The target is the Veg protein from Bacillota.

Target sequence: MAVEKHTTVEDIKHHLEENVGRKVFIRAHKGRRRYLETEGVLVQTYPKLFVVNLDQSNAVRRRSYTYADVLTENVEVTIDNQRVGFN

Starting minibinder sequence: MNLLKRKFAEEQLESFIMKVAAKRGGEEISDKEGKSLYKEFLEKLRNGAKGNSKIVSYIDEQIKKLESFKTFEEIENGAIVAVEKIIKILQ

Computed backbone of the complex, before any changes:
């Protein structure tokens, strides 16, 4: 019988901490079944949130997401073709 | 505190982002409400930075710039960049 594993906020945080500087693919819900799909670089982690620098042509490129949003799948983060929090 | 510390700046960013998330609760936050929260955030950082003229001057510039912002994305980006800059000055 396979042992069931549970992803936690701390697991997601550790995964992202290990990948600062890496290219990320983001799919984030914007509400009302709208979402943003984009690419960027993971530039910083904080205790409860992380920051990406979106691959955009303007200076308004910083976005933040919480680790809880990744856990609840309101934000999907992919690094090296592996989805963070669901390996 | 007489000098702003990295941990305090990080906590203010997290507090700001969490307030925005709570107010969004399935609805968009208004530009006016976002500016008010951002100004409060900047003022807390300024108060904590009392005695560091480089940080105080930078924050005063951001408060002035805030009046020209038109979107929440500009405000979120501004808060993130402000904390990045402050941490760099503190290094």
């Amino acid at each position: 019988m396979a042992v069931e594993k549970h992803t936690t906020v701390e697991d997601i945080k550790h995964h992202l901490e290990e990948n600062v500087g890496r290219k990320v693919f983001i799919r984030a819900h914007k509400g009302r079944r709208r979402y943003l799909e984009t690419e960027g670089v993971l530039v910083q982690t904080y205790p409860k949130l992380f920051v990406v620098n979106l691959d955009q042509s303007n200076a308004v490129r910083r976005r933040s997401y919480t680790y809880a949003d990744v856990l609840t799948e309101n934000v999907e983060v992919t690094i090296d073709n592996q989805r963070v929090g669901f390996n | 505190m007489n000098l702003l510390k990295r941990k305090f700046a990080e906590e203010q960013l997290e507090s700001f982002i969490m307030k925005v998330a709570a107010k969004r609760g399935g609805e968009e936050i208004s530009d006016k409400e976002g500016k008010s929260l951002y100004k409060e955030f900047l003022e807390k950082l300024r108060n904590g930075a009392k005695g560091n003229s480089k940080i105080v001057s930078y924050i005063d510039e951001q408060i002035k710039k805030l009046e020209s912002f038109k979107t929440f994305e500009e405000i979120e980006n501004g808060a993130i960049v402000a904390v990045e800059k402050i941490i760099k000055i503190l290094q």

Every structure and binding outcome here is a computed estimate, and none has been measured.

Would you keep the I17K/E73D variant of the starting binder, or drop it?

Prediction: keep it; binding improves. In the binder's first helix, Ile17 rests against the target's Leu49. Lysine preserves that contact, probably through its hydrocarbon stem, and adds hydrogen bonds to the backbone and side chain of target Ser64. In the fourth helix, Glu73 only grazes the target's Val60 and Arg63, whereas the shorter aspartate settles against Arg63 and forms a salt bridge. Binder Leu13 also gains a contact with Leu49. Either mutation could account for the gain, and both go forward in what is now the current lead.

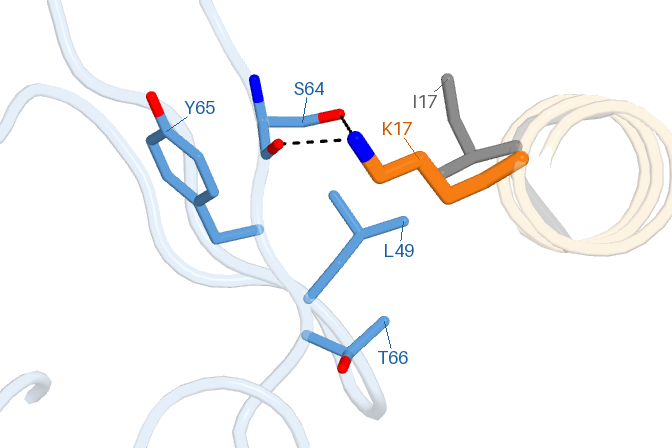
I17K beside target Leu49, Ser64, Tyr65 and Thr66, with the old side chain in gray, the new one in orange and target residues in blue. These views use one predicted model apiece and draw its polar contacts as dashes; the text follows the consensus of the predictions, so the two can differ.

Where does L13F/I80V belong: stronger binder, weaker binder, or no change?

Prediction: a much weaker binder. Leu13, in the binder's first helix, lies against the target's Tyr46 and Leu49. Phenylalanine trades Tyr46 for Ser64, while valine at binder position 80 keeps all of isoleucine's partners. The binder shifts on the target, making a few new contacts but losing hydrogen bonds from its Glu14 and Lys17. The bulky ring may force that move, though the two mutations cannot be separated. The current lead stands.

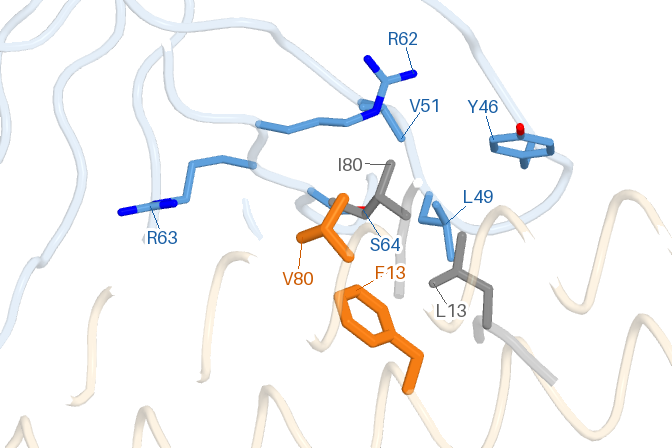
L13F and I80V with target Tyr46, Leu49, Val51 and Arg62 to Ser64.

With E14K, would the binder hold the target more firmly?

Prediction: no, far less firmly. Glu14, also in the first helix, touches the target's Lys48 and Leu49 and hydrogen-bonds to the Lys48 backbone. Lysine keeps both contacts but loses the bond. Binder Lys17 gives up its bond to the side chain of target Ser64 and gains contacts with Tyr65 and Thr66. A likely cause of the decline is the new positive charge beside Lys48. The mutation is set aside.

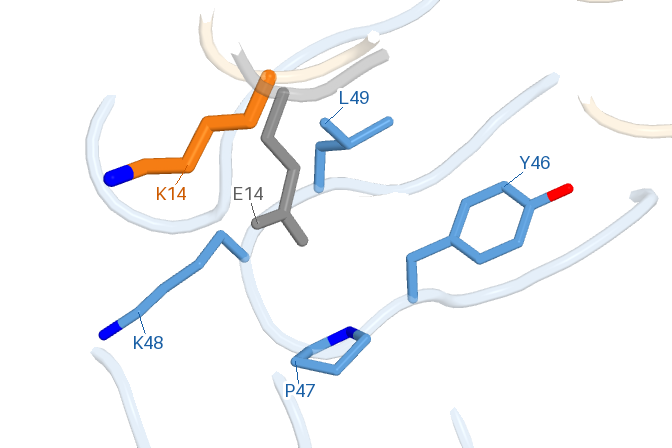
E14K near target Tyr46, Pro47, Lys48 and Leu49.

Should E14F be kept or dropped?

Prediction: keep it; binding gets stronger. Phenylalanine also forfeits the backbone hydrogen bond, so that bond appears dispensable. Its ring lies against the target's Lys48 and Leu49 and extends to Thr66, plausibly covering more nonpolar surface without adding a repelling charge. Binder Lys17 rearranges just as it does with E14K, so that change cannot explain the difference between them. Elsewhere, binder Glu28 gains a salt bridge to target Arg34, and binder Glu76 loses a hydrogen bond to Ser64. E14F joins the current lead.

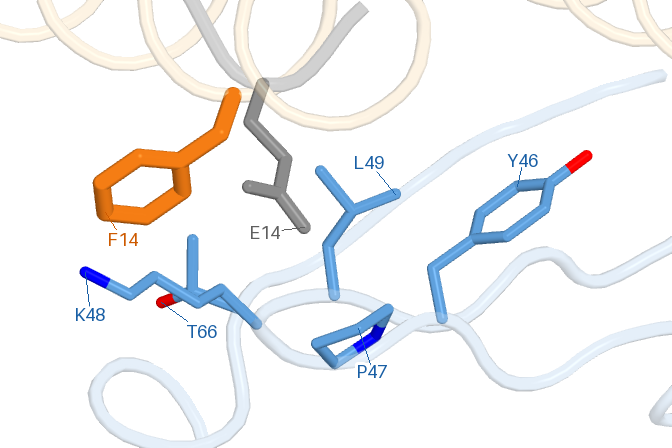
E14F with target Tyr46 to Leu49 and Thr66.

Sort E84N into one of three bins: stronger, weaker, or unchanged.

Prediction: much weaker. In the current lead, Glu84 of the fourth helix lies along the target's Arg62 and forms a salt bridge with it. Asparagine is shorter and neutral, and the variant has no reliable modelled placement on the target. There are thus no new contacts to inspect, but losing the charge pair is a reasonable explanation. Glu84 stays.

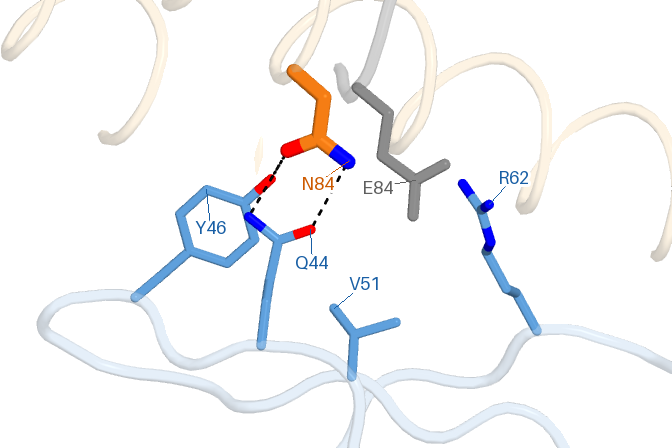
E84N near target Gln44, Tyr46, Val51 and Arg62.

Would M18D/E76A give the binder a firmer grip?

Prediction: no, a far looser one. Binder Met18 only brushes the target's Thr66, and binder Glu76 is in marginal contact with Arg63 and Ser64. Yet with both replaced, the complex cannot be modelled with confidence. Such light contacts do not explain so large a loss. Aspartate is a poor helix former, and alanine removes a negative charge near an arginine, but neither effect is isolated here. Both mutations are discarded.

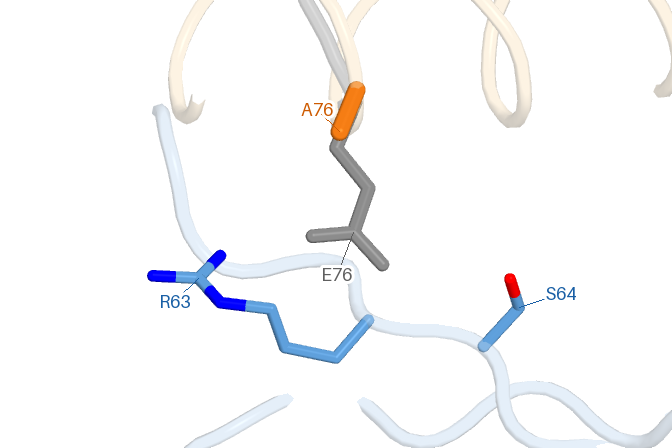
E76A near target Arg63 and Ser64, with the variant laid onto the current lead's pose.

Would you carry L13A forward or leave it behind?

Prediction: leave it; binding suffers badly. Binder Leu13 spans the target's Tyr46 and Leu49, whereas alanine scarcely reaches Leu49 and misses Tyr46. Its neighbors lose ground too: Phe14 parts from Leu49, and Lys17 from Ser64 and Tyr65. New polar contacts, from binder Glu76 to target Arg63 and from Glu84 to Tyr46, do not compensate. Leucine seems to fill a hydrophobic space that a methyl group leaves empty.

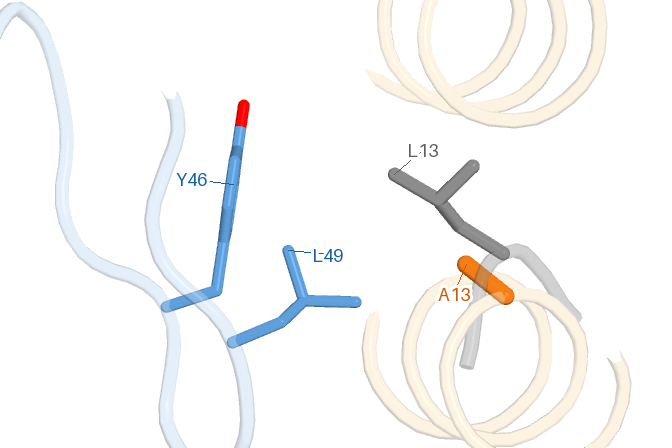
L13A facing target Tyr46 and Leu49.

Is the L13E variant a stronger binder, a weaker one, or about the same?

Prediction: far weaker. Glutamate restores roughly the bulk of leucine, but the variant finds no dependable position on the target. A carboxylate against the target's Tyr46 and Leu49 would probably shed water without gaining a charged partner. Taken with the alanine and phenylalanine variants, this suggests that binder position 13 needs both nonpolar character and the right size. Leu13 remains.

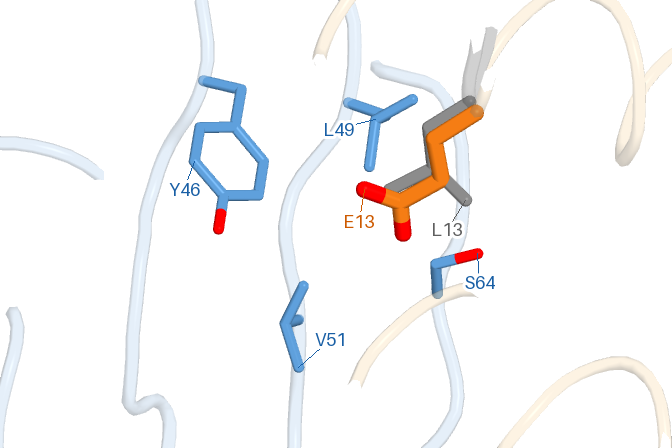
L13E near target Tyr46, Leu49, Val51 and Ser64, with the variant laid onto the current lead's pose.

If the binder carried I29V, would it hold on more tightly?

Prediction: yes, more tightly. Position 29 sits in a binder loop, and neither isoleucine nor valine makes lasting contact with the target. Binder Lys17 actually loses packing against the target's Ser64, Tyr65 and Thr66, so the contacts do not account for the improvement. Removing one methyl group might let the loop settle differently, but that is conjecture. I29V enters the current lead.

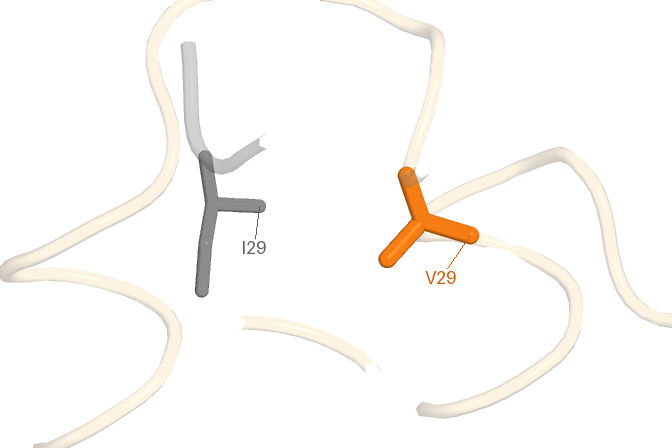
I29V, with the old binder laid onto the new pose and no target residue close enough to draw.

What about V81I: keep it or drop it?

Prediction: either way; binding hardly shifts. Val81, in the binder's fourth helix, just skims the target's Arg62, and the larger isoleucine makes fuller contact. Binder Asn77, Ile80 and Glu84 already engage that arginine, so a little more packing may add little. The current lead keeps valine.

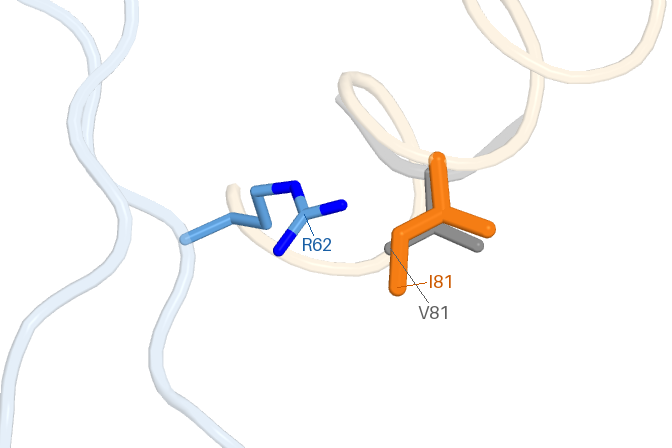
V81I next to target Arg62.

Which bin does S36A/N47K fall into: stronger, weaker, or no change?

Prediction: weaker. Both positions lie in the binder's second helix, with no persistent target contact before or after, so direct contacts offer no explanation. An effect on the binder's fold is possible, as is an added positive charge disfavoring a basic binding site. Neither mutation is retained.

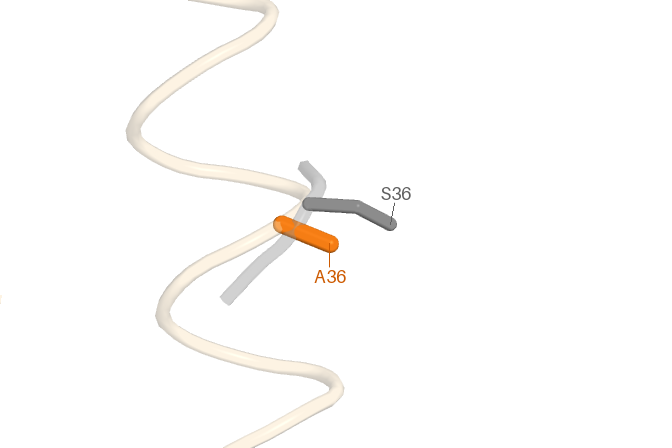
S36A, with no target residue near enough to show.

Would I59V/Q62S make the binder cling more firmly?

Prediction: no, about as firmly as before. These binder residues belong to the third helix, and neither the old nor the new side chains engage the target steadily. The helix appears to tolerate this pair of smaller residues, but nothing is gained, and the current lead is unchanged.

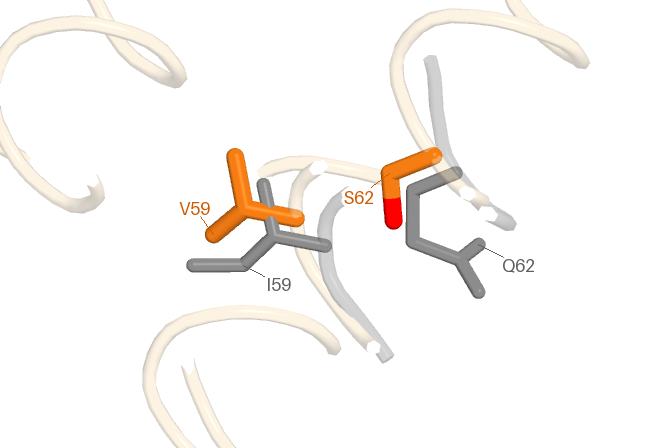
I59V and Q62S, with no target residue within drawing range.

Does E74L deserve to be kept, or would you drop it?

Prediction: drop it; binding falls sharply. Glu74, in the binder's fourth helix, leans on the target's Val60. Leucine might seem a natural partner for valine, yet it makes no stable target contact. Nearby, binder Asn77 loses its hydrogen bond to the backbone of target Arg61 and its packing against Arg62. Glutamate may help hold this arginine-rich stretch in place, perhaps through its charge, although it forms no salt bridge there.

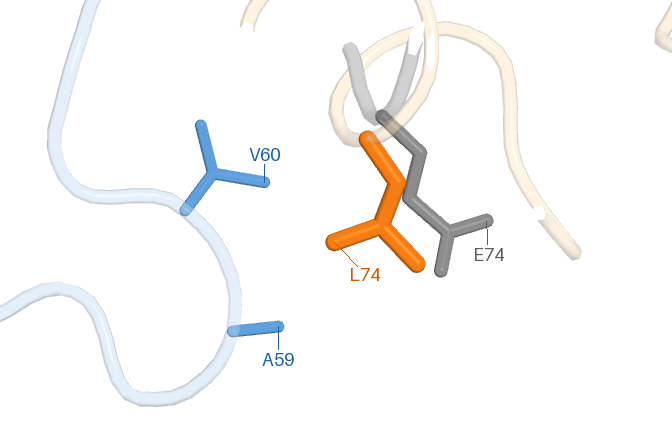
E74L near target Ala59 and Val60.

How would you sort M18Y/E74Y: stronger, weaker, or unchanged?

Prediction: much weaker. Neither tyrosine engages the target consistently, so binder position 18 loses its faint touch on Thr66 and position 74 loses Val60. Binder Asp73 no longer lies against target Arg63, and Asn77 again loses its bond to the Arg61 backbone. The resemblance to E74L points toward the loss of glutamate, though M18Y may contribute. The current lead takes neither.

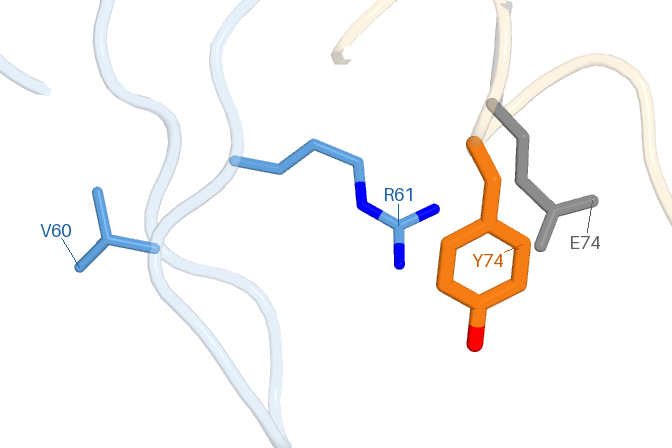
E74Y near target Val60 and Arg61.

With N77S, would the binder's hold be firmer?

Prediction: no, less firm. From the fourth helix, Asn77 hydrogen-bonds to the backbone of the target's Ala59, Arg61 and Arg62, and nestles against Val60 and Arg62. Serine retains only the Val60 contact. An amide can donate and accept hydrogen bonds through separate atoms, and the shorter hydroxyl side chain probably cannot span the same backbone groups. Asn77 stays.

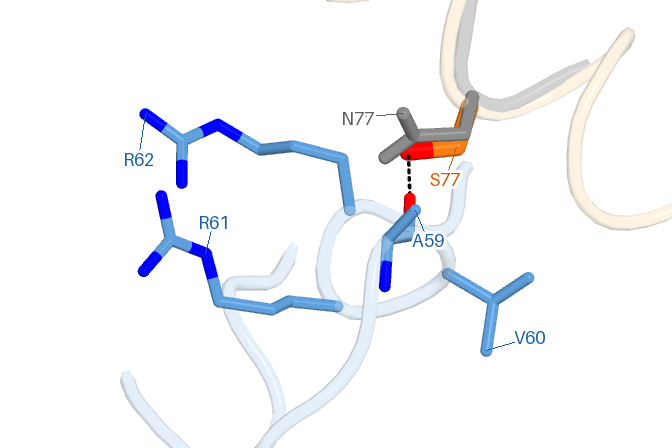
N77S with target Ala59, Val60, Arg61 and Arg62.

Would you keep R6K/I80L or let it go?

Prediction: let it go; binding suffers greatly. Arg6, in the binder's first helix, has a fleeting contact with target Gln44 that lysine lacks. Binder Ile80 sits against the target's Val51, Arg62, Arg63 and Ser64, and leucine, branched at a different carbon, misses Arg63. Contacts also vanish from binder Leu13 to Tyr46, Phe14 to Leu49, and Asp73 to Arg63. A changed shape at position 80 could unsettle both helices, but R6K may share the responsibility. Both are set aside.

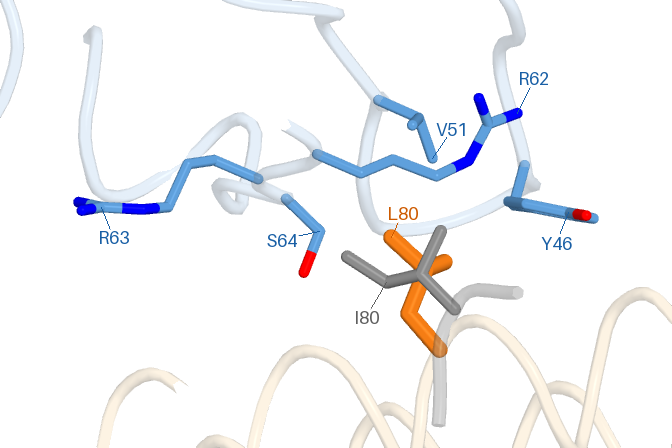
I80L with target Tyr46, Val51 and Arg62 to Ser64.

The best design overall carries E14F/I17K/I29V/E73D. It is predicted to bind far better than the starting design, with a confidently modelled interface.

Final sequence: MNLLKRKFAEEQLFSFKMKVAAKRGGEEVSDKEGKSLYKEFLEKLRNGAKGNSKIVSYIDEQIKKLESFKTFDEIENGAIVAVEKIIKILQ

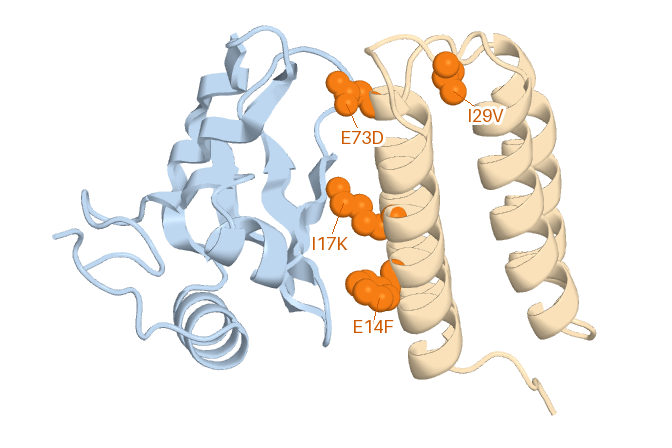
The final complex, with the target in pale blue, the binder in pale orange and the side chains that differ from the start as orange spheres.

So what does this target want from a binder? On the first helix, the predictions favor nonpolar cover for the target's Tyr46 and Leu49: leucine at binder position 13, and phenylalanine at 14, reaching Lys48 and Thr66. Lysine at 17 adds a hydrogen bond to the Ser64 backbone, although its benefit is seen only together with Asp73.

On the fourth helix, they favor acidic and hydrogen-bonding side chains facing the target's basic surface. Binder Asp73 pairs with Lys30 and Arg63, Glu74 rests on Val60, Asn77 bonds to the backbone at Ala59, Arg61 and Arg62, and Glu84 pairs with Arg62. Among them, Ile80 supplies branched hydrophobic packing against Val51 and Arg62 to Ser64, and is worth preserving, though its replacements appear only in double mutants. Valine is preferred at loop position 29, for reasons the contacts leave open.

The predictions argue against shrinking or charging binder position 13, placing a positive charge at 14, shortening Asn77, and removing the acids at 74 or 84.